# Reading a nanobody interface on an anti-sigma factor antagonist

The surface that this nanobody covers on its target, an anti-sigma factor antagonist, runs across several beta strands and onto the neighbouring loops and helices. It offers a mixture of hydrophobic side chains, exposed backbone and charged groups. All structures and binding outcomes here are computed predictions, and none comes from an experiment.

The target sequence is: MNMNKNEKFTATTQVENGTCTVYLRGELDLSVAQDFRQVMEPLAVNEKQDLVMNLKDLKYIDSTGIGILLSILKTRHGMAAGFLVTEVPDQIQKLFDMTGIAKFFAAQENTQ

The starting nanobody is: EVQLVESGGGLVQAGGSLRLFCAASGFTSSTGPMSWLRQAPGKRREWVALILGDGRTFYADSVKDRFTISRDNAKNTVSLQMNSLKPEDTAIYFCARSPTSSPVVLENYFDYWGQGTQVTVSS

Predicted complex (target, then binder):
Amino acid sequence: MNMNKNEKFTATTQVENGTCTVYLRGELDLSVAQDFRQVMEPLAVNEKQDLVMNLKDLKYIDSTGIGILLSILKTRHGMAAGFLVTEVPDQIQKLFDMTGIAKFFAAQENTQ
Amino acid sequence: EVQLVESGGGLVQAGGSLRLFCAASGFTSSTGPMSWLRQAPGKRREWVALILGDGRTFYADSVKDRFTISRDNAKNTVSLQMNSLKPEDTAIYFCARSPTSSPVVLENYFDYWGQGTQVTVSS
């Protein structure tokens, strides 16, 4: 399930103790979106594993990449399956704040 | 009223151990995801560990195998056992909570936060 290393974008998968961790590196944009979506589709629907997406080495993400993350989030939320996005770099965090993806993650039912 | 209160912080020698506690009150569900995060001087807040309502646990790579998160749903508390402490673990540690049981979590995006407890690790 690994994309080619030393390219613009890589997604490396490790599975341990029922958790699948996907390490994203480089630039996630339209040019790699189809390949990334194909890698992620079977992982997103696997309810027998928790899915962790580690963004430590992600340098860039565009609206297409954000759309893929949202699609995964909606799938995992609908299945009530574990999905964590972790180690988000500052520049990516700021983009998440500006584009509202963080609001979607935080848009849990308010118990007020 | 929703509240999170951290305790157990302090000064400890490198190689030592501490146990932090987080007491949650006012939530309608005892099973919301709970997390520990930390902020060192001059650095941004960093995720440390997460525990889901059913007991599944997740850790940042930097603390894996040294820290253990656990929860007591009946008492609505979460603890963080920190072993083999290093000076770089020095930080204010925050407890954070989701108001729902959803297992979908974006790091640093919790609805509720405590005030923090200081952990200082001296060499």
């Amino acid at each position: 399930m690994n994309m080619n290393k030393n390219e613009k974008f890589t997604a490396t998968t490790q599975v341990e103790n029922g958790t699948c961790t996907v390490y994203l590196r480089g630039e996630l944009d339209l040019s790699v979106a189809q390949d990334f979506r194909q890698v992620m589709e079977p992982l997103a629907v696997n309810e027998k594993q928790d899915l962790v997406m580690n963004l430590k080495d992600l340098k860039y993400i565009d609206s297409t990449g954000i759309g893929i993350l949202l699609s995964i989030l909606k799938t995992r939320h609908g299945m009530a399956a574990g999905f964590l996005v972790t180690e988000v770099p500052d520049q990516i965090q700021k983009l998440f704040d500006m584009t509202g993806i963080a609001k979607f993650f935080a848009a849990q039912e308010n118990t007020q | 009223e929703v509240q999170l209160v951290e305790s157990g912080g302090g000064l400890v020698q490198a190689g030592g151990s501490l146990r932090l506690f987080c007491a949650a009150s006012g939530f309608t569900s005892s099973t919301g995801p709970m997390s520990w995060l930390r902020q060192a001087p001059g650095k941004r807040r960093e995720w440390v560990a997460l525990i889901l309502g059913d007991g599944r646990t997740f850790y940042a790579d930097s603390v894996k195998d040294r820290f253990t998160i656990s929860r007591d749903n009946a008492k609505n508390t979460v603890s963080l056992q920190m072993n083999s402490l290093k000076p770089e673990d020095t930080a204010i540690y925050f407890c954070a909570r989701s108001p729902t049981s959803s297992p979908v979590v974006l790091e640093n995006y919790f609805d509720y936060w405590g005030q923090g407890t200081q952990v200082t690790v001296s060499s």

Residues are numbered sequentially along each chain, without an antibody numbering scheme. In the starting model, the binder's third variable loop, CDR3, lies along a target strand and makes backbone hydrogen bonds with F83 and V85. CDR2 covers target D50, V52 and L84, while the binder's framework residues R44 and K64 form salt bridges with target D90 and E16, respectively.

Each variant makes one change to the binder and is compared with the current lead, the best design up to that point. The starting nanobody holds that place first.

## CDR3 at the helices, CDR2 at the strands

What does one extra carbon do in CDR3, with V104->I? The change is predicted to impair binding. Valine sits among target R76, H77, F83 and F105, whereas the isoleucine variant cannot be placed reliably on the target. Both side chains are hydrophobic and branched near the backbone, so the likely difficulty is a shortage of room.

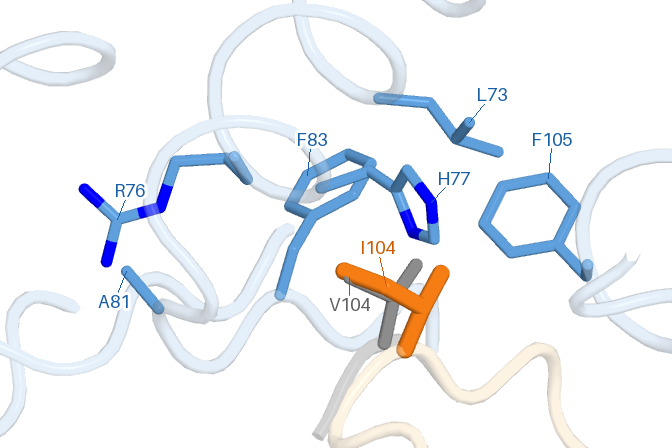
V104->I is shown near target R76, H77, F83 and F105, with the old side chain in gray, the new one in orange and target residues in blue. In every panel, a dashed line is a polar contact in that particular model; the description keeps to bonds found in a majority of the models.

How does an aromatic ring fare in CDR2, with L52->Y? It is expected to enhance affinity, and this variant becomes the current lead. Leucine has no consistent contact with the target, while tyrosine brushes target G82 and F83. Binder W47 also gains a contact with target L84. The ring's own contacts are light, so part of the benefit may come from the way it settles its neighbours.

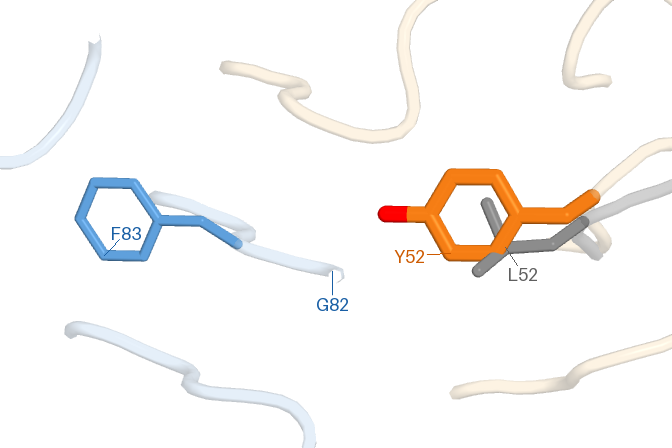
L52->Y is shown beside target G82 and F83.

With Y52 carried forward, what comes of Y109->I in CDR3? The modelled interaction gets much weaker. The binder's tyrosine hydrogen bonds to target Q93 and D97 and rests against A102 and F105. With isoleucine, no dependable binding arrangement emerges. Isoleucine is hydrophobic but short and without a polar tip, which plausibly makes it a poor match for this partly polar site.

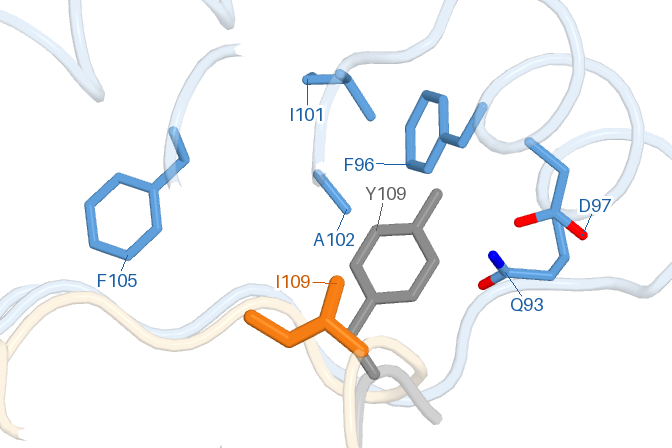
Y109->I appears among target Q93, D97, A102 and F105.

Suppose CDR2 takes a positive charge, through Y52->R? Affinity is expected to fall sharply. Tyrosine's light contact with target G82 and F83 gives way to a complex whose geometry is uncertain. Target D50 is nearby, but binder R56 already pairs with it, so a second arginine may bring a charge that has no free partner.

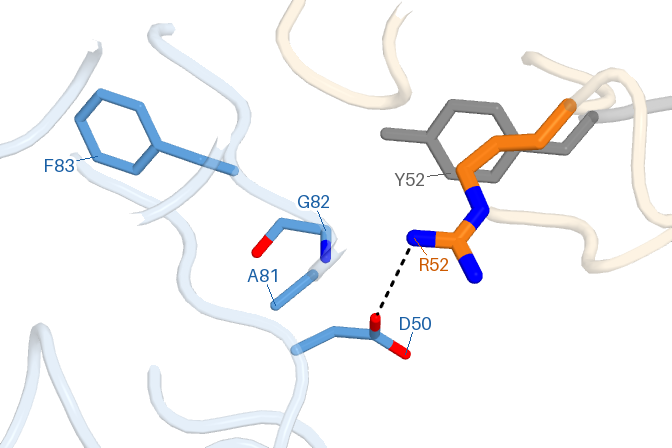
Y52->R is drawn with target D50, A81, G82 and F83.

What about a polar amide in CDR3, with Y109->Q? Binding is predicted to suffer, though less than with isoleucine. Glutamine keeps a contact with target F105, but loses the hydrogen bonds to Q93 and D97 and the contact with A102. Its polarity may be tolerable here even though it lacks the reach and shape to do the tyrosine's work.

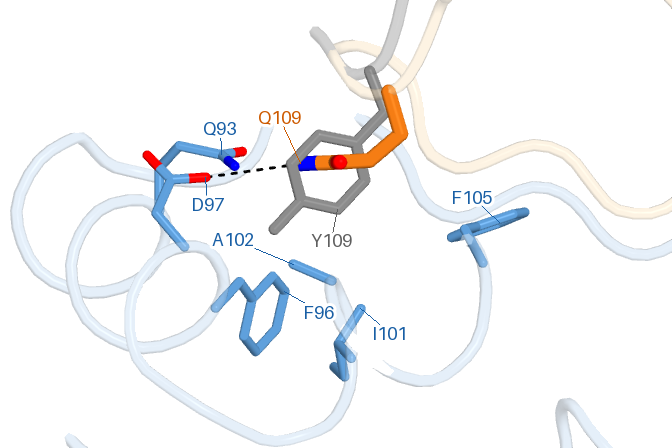
Y109->Q is shown with target Q93, D97, A102 and F105.

And if only the hydroxyl goes, as in Y109->F? That is expected to reduce affinity greatly. Phenylalanine retains the ring that lies against target A102 and F105, yet the model no longer settles on a bound position. Since nothing else differs, the hydroxyl and its hydrogen bonding to target Q93 and D97 appear central to what this residue contributes.

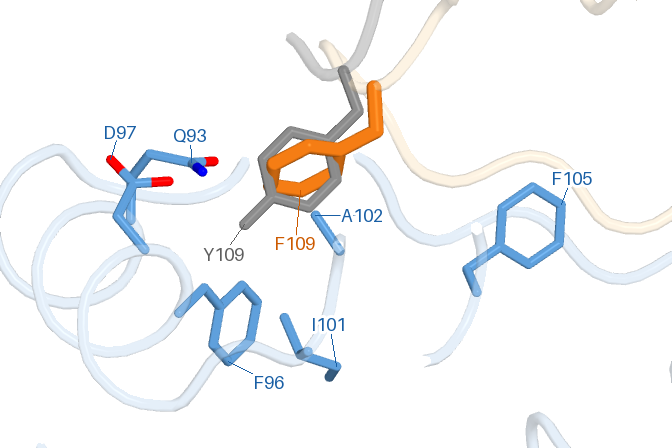
Target Q93, D97, A102 and F105 surround the change Y109->F.

Back in CDR2, how does a small side chain behave, with Y52->A? The modelled interaction becomes far weaker. Where tyrosine grazes target G82 and F83, alanine offers only a methyl group, and the binder's placement becomes doubtful. With tyrosine ahead of leucine, and both alanine and arginine faring badly, the position seems to prefer bulk without charge.

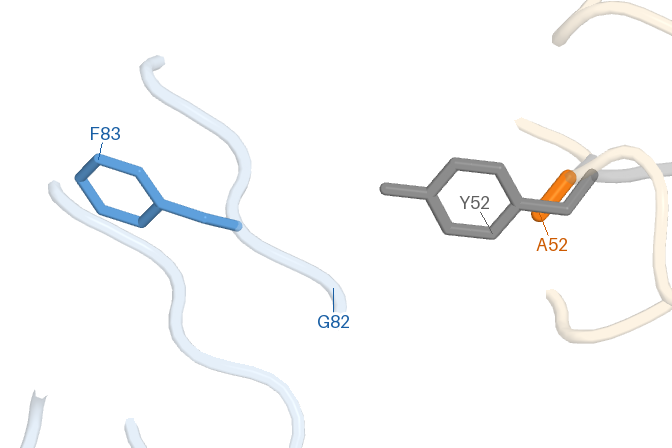
Y52->A is shown near target G82 and F83, with the variant overlaid on the current lead's pose.

What does a larger ring bring to CDR3, with Y109->W? It is predicted to impair binding severely. No trustworthy arrangement replaces the one in which tyrosine bonds to target Q93 and D97. Tryptophan can donate a hydrogen bond, but from a different point on a wider ring. Taken together, the changes at this position suggest that the site needs both tyrosine's shape and its polar tip.

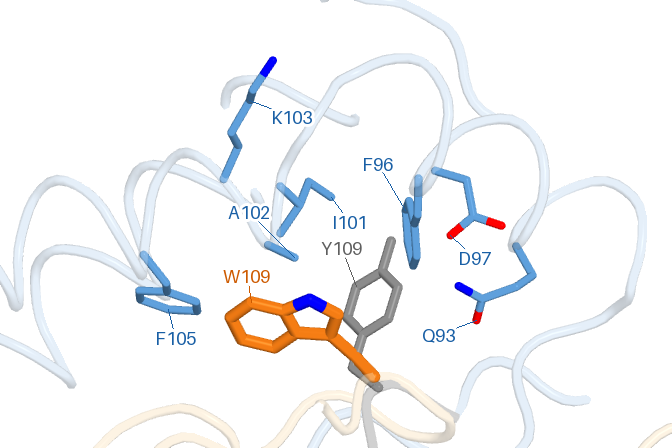
Y109->W appears with target Q93, F96, D97, A102 and F105.

## CDR1 and the target's C-terminal end

What happens when one small polar residue replaces another in CDR1, with T28->N? The change is expected to reduce affinity. Threonine makes a glancing contact with target Q112, and asparagine has no lasting contact at all. So small a loss does not readily explain the result.

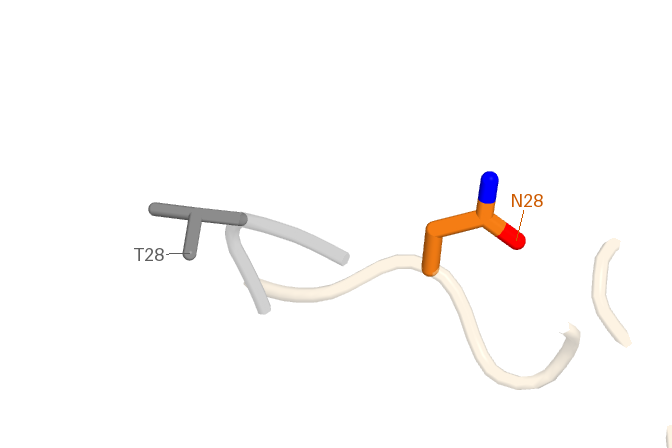
T28->N is shown with the earlier binder overlaid on the new pose and no target residue close enough to draw.

One position earlier, what does adding a hydroxyl do, with F27->Y? Predicted binding stays about the same, and the current lead keeps F27. Neither ring holds a steady contact with the target, so the hydroxyl presumably has little to gain or disturb at the interface.

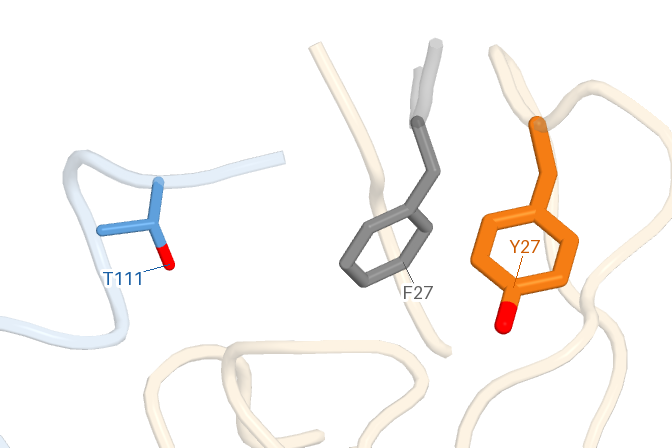
F27->Y is drawn with target T111.

## The target's strands and adjoining loops

What follows from reversing a charge in CDR2, with R56->D? A large loss of affinity is predicted. Arginine forms a salt bridge with target D50, while the aspartate variant has no well-defined position on the target. The change removes an attraction and would put two negative groups near each other, which is a likely reason for the loss.

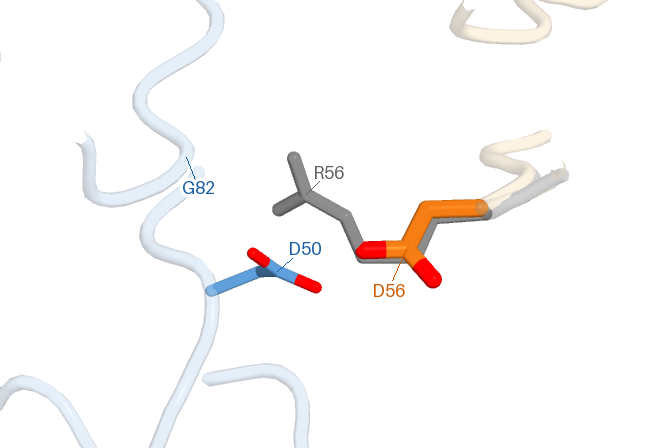
R56->D is shown near target D50 and G82, with the variant overlaid on the current lead's pose.

How does CDR3 respond to P103->W? The modelled interaction weakens drastically. Proline nestles against the target loop at A80, A81 and G82, and its backbone hydrogen bonds to that of target F83. With tryptophan, the model cannot dock the binder with any certainty. A bulky ring may crowd this close approach, and losing proline may also loosen the binder's loop.

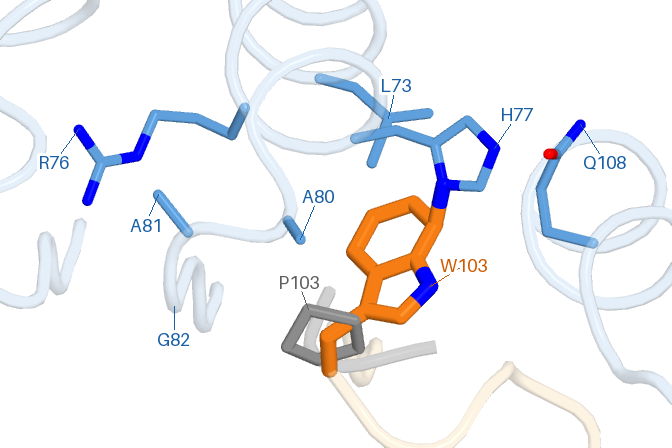
P103->W appears beside target R76, H77, A80, A81 and G82.

What if a CDR2 ring gives way to a smaller hydrophobic group, as in F58->V? Expected affinity is essentially unchanged, and F58 stays. Phenylalanine spreads over target T19, D50, V52 and L84, whereas valine only skims V52 and L84. Elsewhere, binder E107 trades a hydrogen bond to the backbone of target V88 for one to T86. The ring's broad contact apparently contributes less than its extent would suggest.

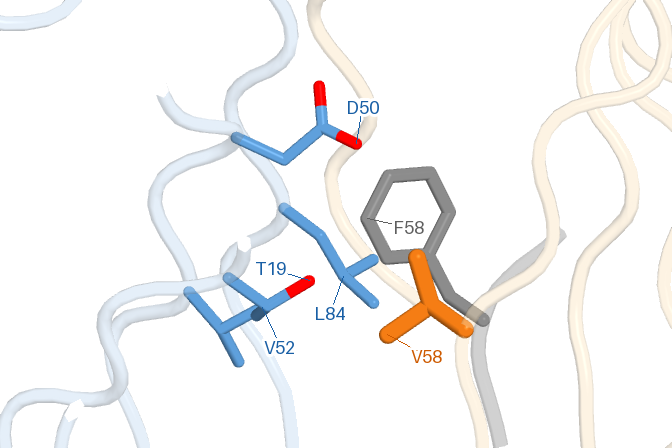
F58->V is shown over target T19, D50, V52 and L84.

How does histidine serve in CDR2, with R56->H? It is predicted to impair binding badly. Arginine's salt bridge to target D50 has no evident replacement, as the bound arrangement becomes unreliable. Histidine is shorter and mostly uncharged at neutral pH. Read alongside the aspartate variant, this suggests that losing the long, positive side chain is costly even without added repulsion.

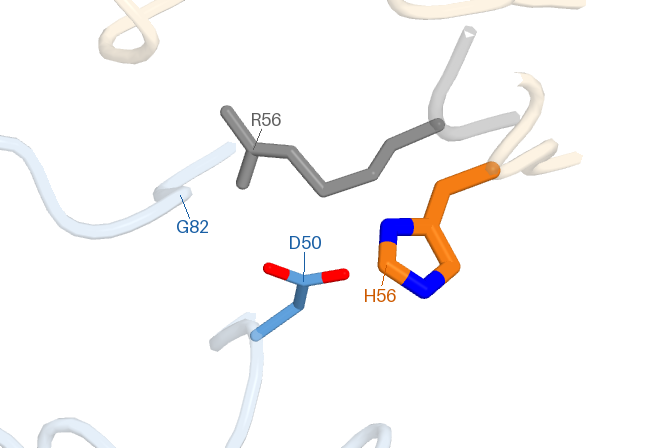
R56->H is drawn with target D50 and G82.

What comes of swapping an acid for a hydrophobic residue in CDR3, with E107->V? The modelled interaction gets much stronger, and this variant, carrying Y52 and V107, becomes the current lead. Valine keeps the backbone hydrogen bond with target V85 and the contact with T86, while giving up glutamate's hydrogen bonds to the backbone of E87 and V88. Binder Y52 now leans on target L84, binder W47 and V105 lose their contacts with that residue, and binder S102 loses a hydrogen bond to target H77.

The gain may arise because valine favors the extended backbone shape that strand pairing needs. It also removes a negative charge near target E87, one that may be costly to strip of water.

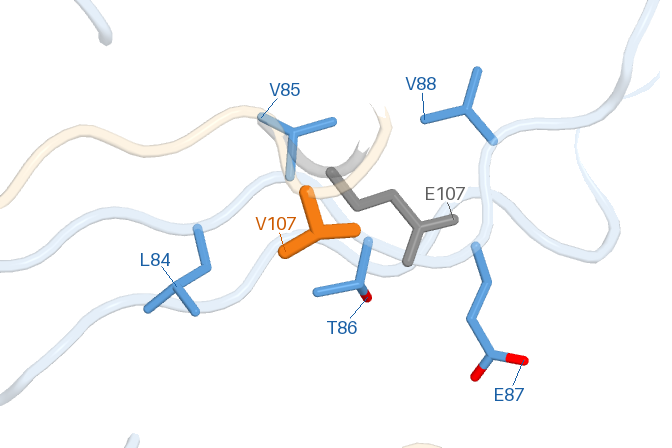
E107->V is shown along target L84, V85, T86, E87 and V88.

## Along the CDR3 loop

Next to that valine, what does N108->M do? It is expected to reduce affinity substantially. Asparagine lies against target Q93 and hydrogen bonds to it, while methionine makes only faint contact. Binder Y109 also switches partners, gaining a hydrogen bond to target Q93 and losing the one it makes to the backbone of F96 in the current lead. The short amide probably helps organize this polar corner in a way methionine cannot.

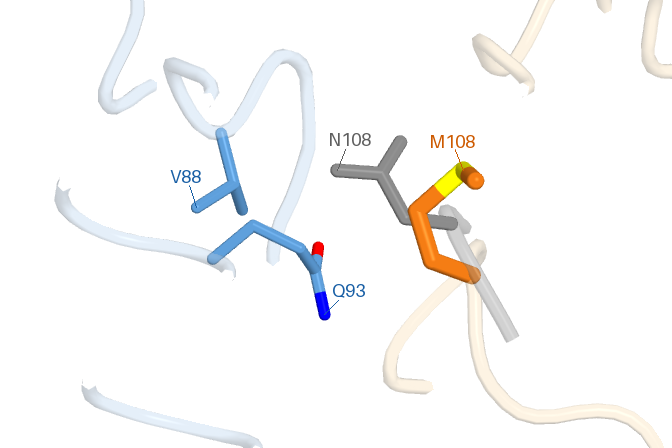
N108->M appears with target V88 and Q93.

Near the start of CDR3, what is the effect of P99->A? It is predicted to improve binding, so A99 joins Y52 and V107 in the current lead. Proline only just reaches target E109, and alanine has no regular target contact. Further along, binder L106 gains a contact with target A102, while binder Y109 loses its hydrogen bond to the F96 backbone and its contact with F105. These exchanges do not clearly explain the gain, though releasing proline's constraint may let the loop sit more comfortably.

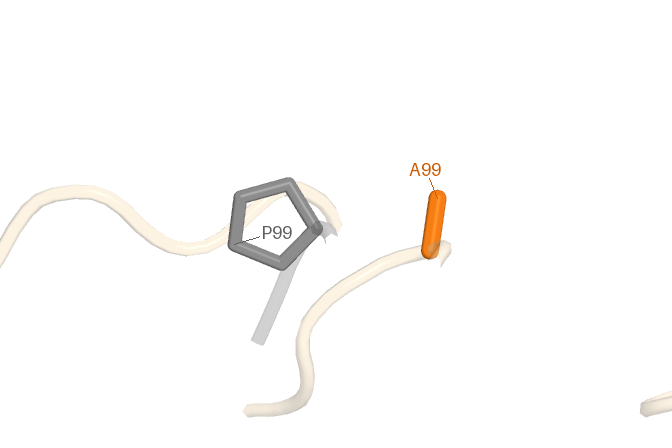
P99->A is shown with the earlier binder overlaid on the new pose and no target residue near enough to include.

What does the same substitution do further along, with P103->A? Here the modelled interaction gets far weaker. Alanine preserves the backbone hydrogen bond with target F83 but loses proline's contacts with A80 and A81. Since both a smaller and a larger residue fare poorly, proline's compact ring, its rigidity, or both seem to suit this spot.

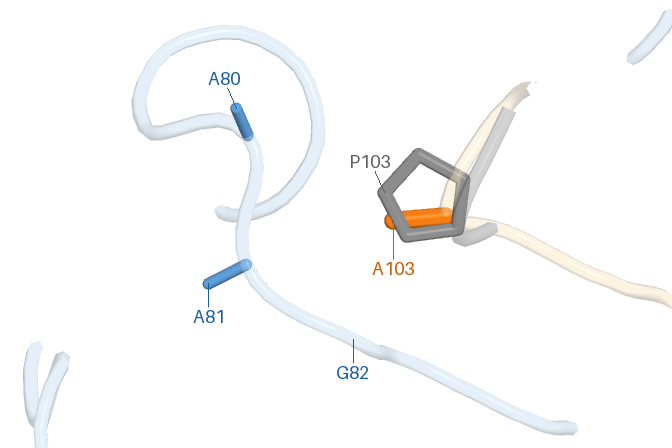
P103->A is drawn beside target A80, A81 and G82.

How does a long, positive side chain fare next door, with S102->R? It is expected to reduce affinity steeply. Serine lightly touches target H77, whereas arginine lies against target E109 and forms a salt bridge with it. The binder also shifts: its V105 meets target L73 and F105, and its Y109 meets A106, but its Y52 leaves target L84 and its P103 leaves A80 and A81. The new contacts apparently fail to repay the disruption of the existing fit.

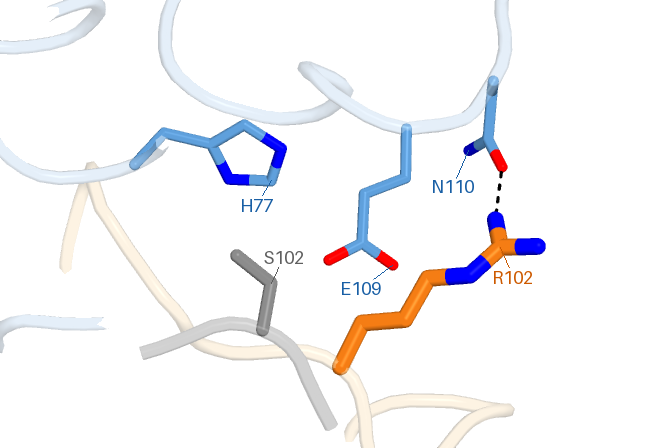
S102->R is shown with target H77, E109 and N110.

## The interface as a whole

The best design of the series carries L52->Y, P99->A and E107->V. It is predicted to bind far more strongly than the starting nanobody, and its interface is modelled with confidence.

Its sequence is: EVQLVESGGGLVQAGGSLRLFCAASGFTSSTGPMSWLRQAPGKRREWVALIYGDGRTFYADSVKDRFTISRDNAKNTVSLQMNSLKPEDTAIYFCARSATSSPVVLVNYFDYWGQGTQVTVSS

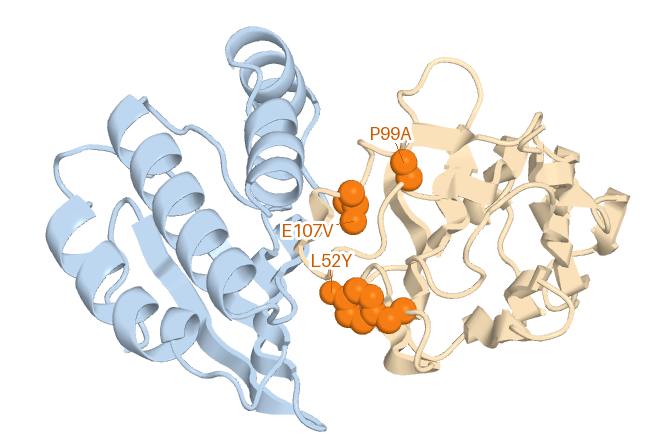
The whole final complex is shown with the target in pale blue, the binder in pale orange and the side chains that differ from the start as orange spheres.

What, then, does this target want from a binder? The predictions favor a CDR3 that pairs its backbone with target F83 and V85 and presents compact hydrophobic side chains. In the binder, that means proline at 103 against target A80 and A81, valine rather than isoleucine at 104, and valine rather than glutamate at 107 beside target T86. Binder V105 and L106 complete this stretch, although no variant tests them. Toward target Q93 and D97, the preference turns to specific hydrogen bonding from binder N108 and Y109. At binder position 99, alanine is favored over proline.

In CDR2, the predictions favor a large, uncharged residue at 52, with tyrosine the best of those tried, and arginine at 56 opposite target D50. Position 58 accepts either phenylalanine or valine. Framework salt bridges to target E16, K56 and D90 are present in the final model, but their importance is untested.

The predictions argue against replacing binder Y109 even with another aromatic residue, removing the positive charge at 56, exchanging P103 for a smaller or bulkier residue, or putting asparagine at 28. They also discourage arginine at 52 or 102. At 102, even a new salt bridge comes with much weaker predicted binding, in a binder that has shifted away from its existing contacts.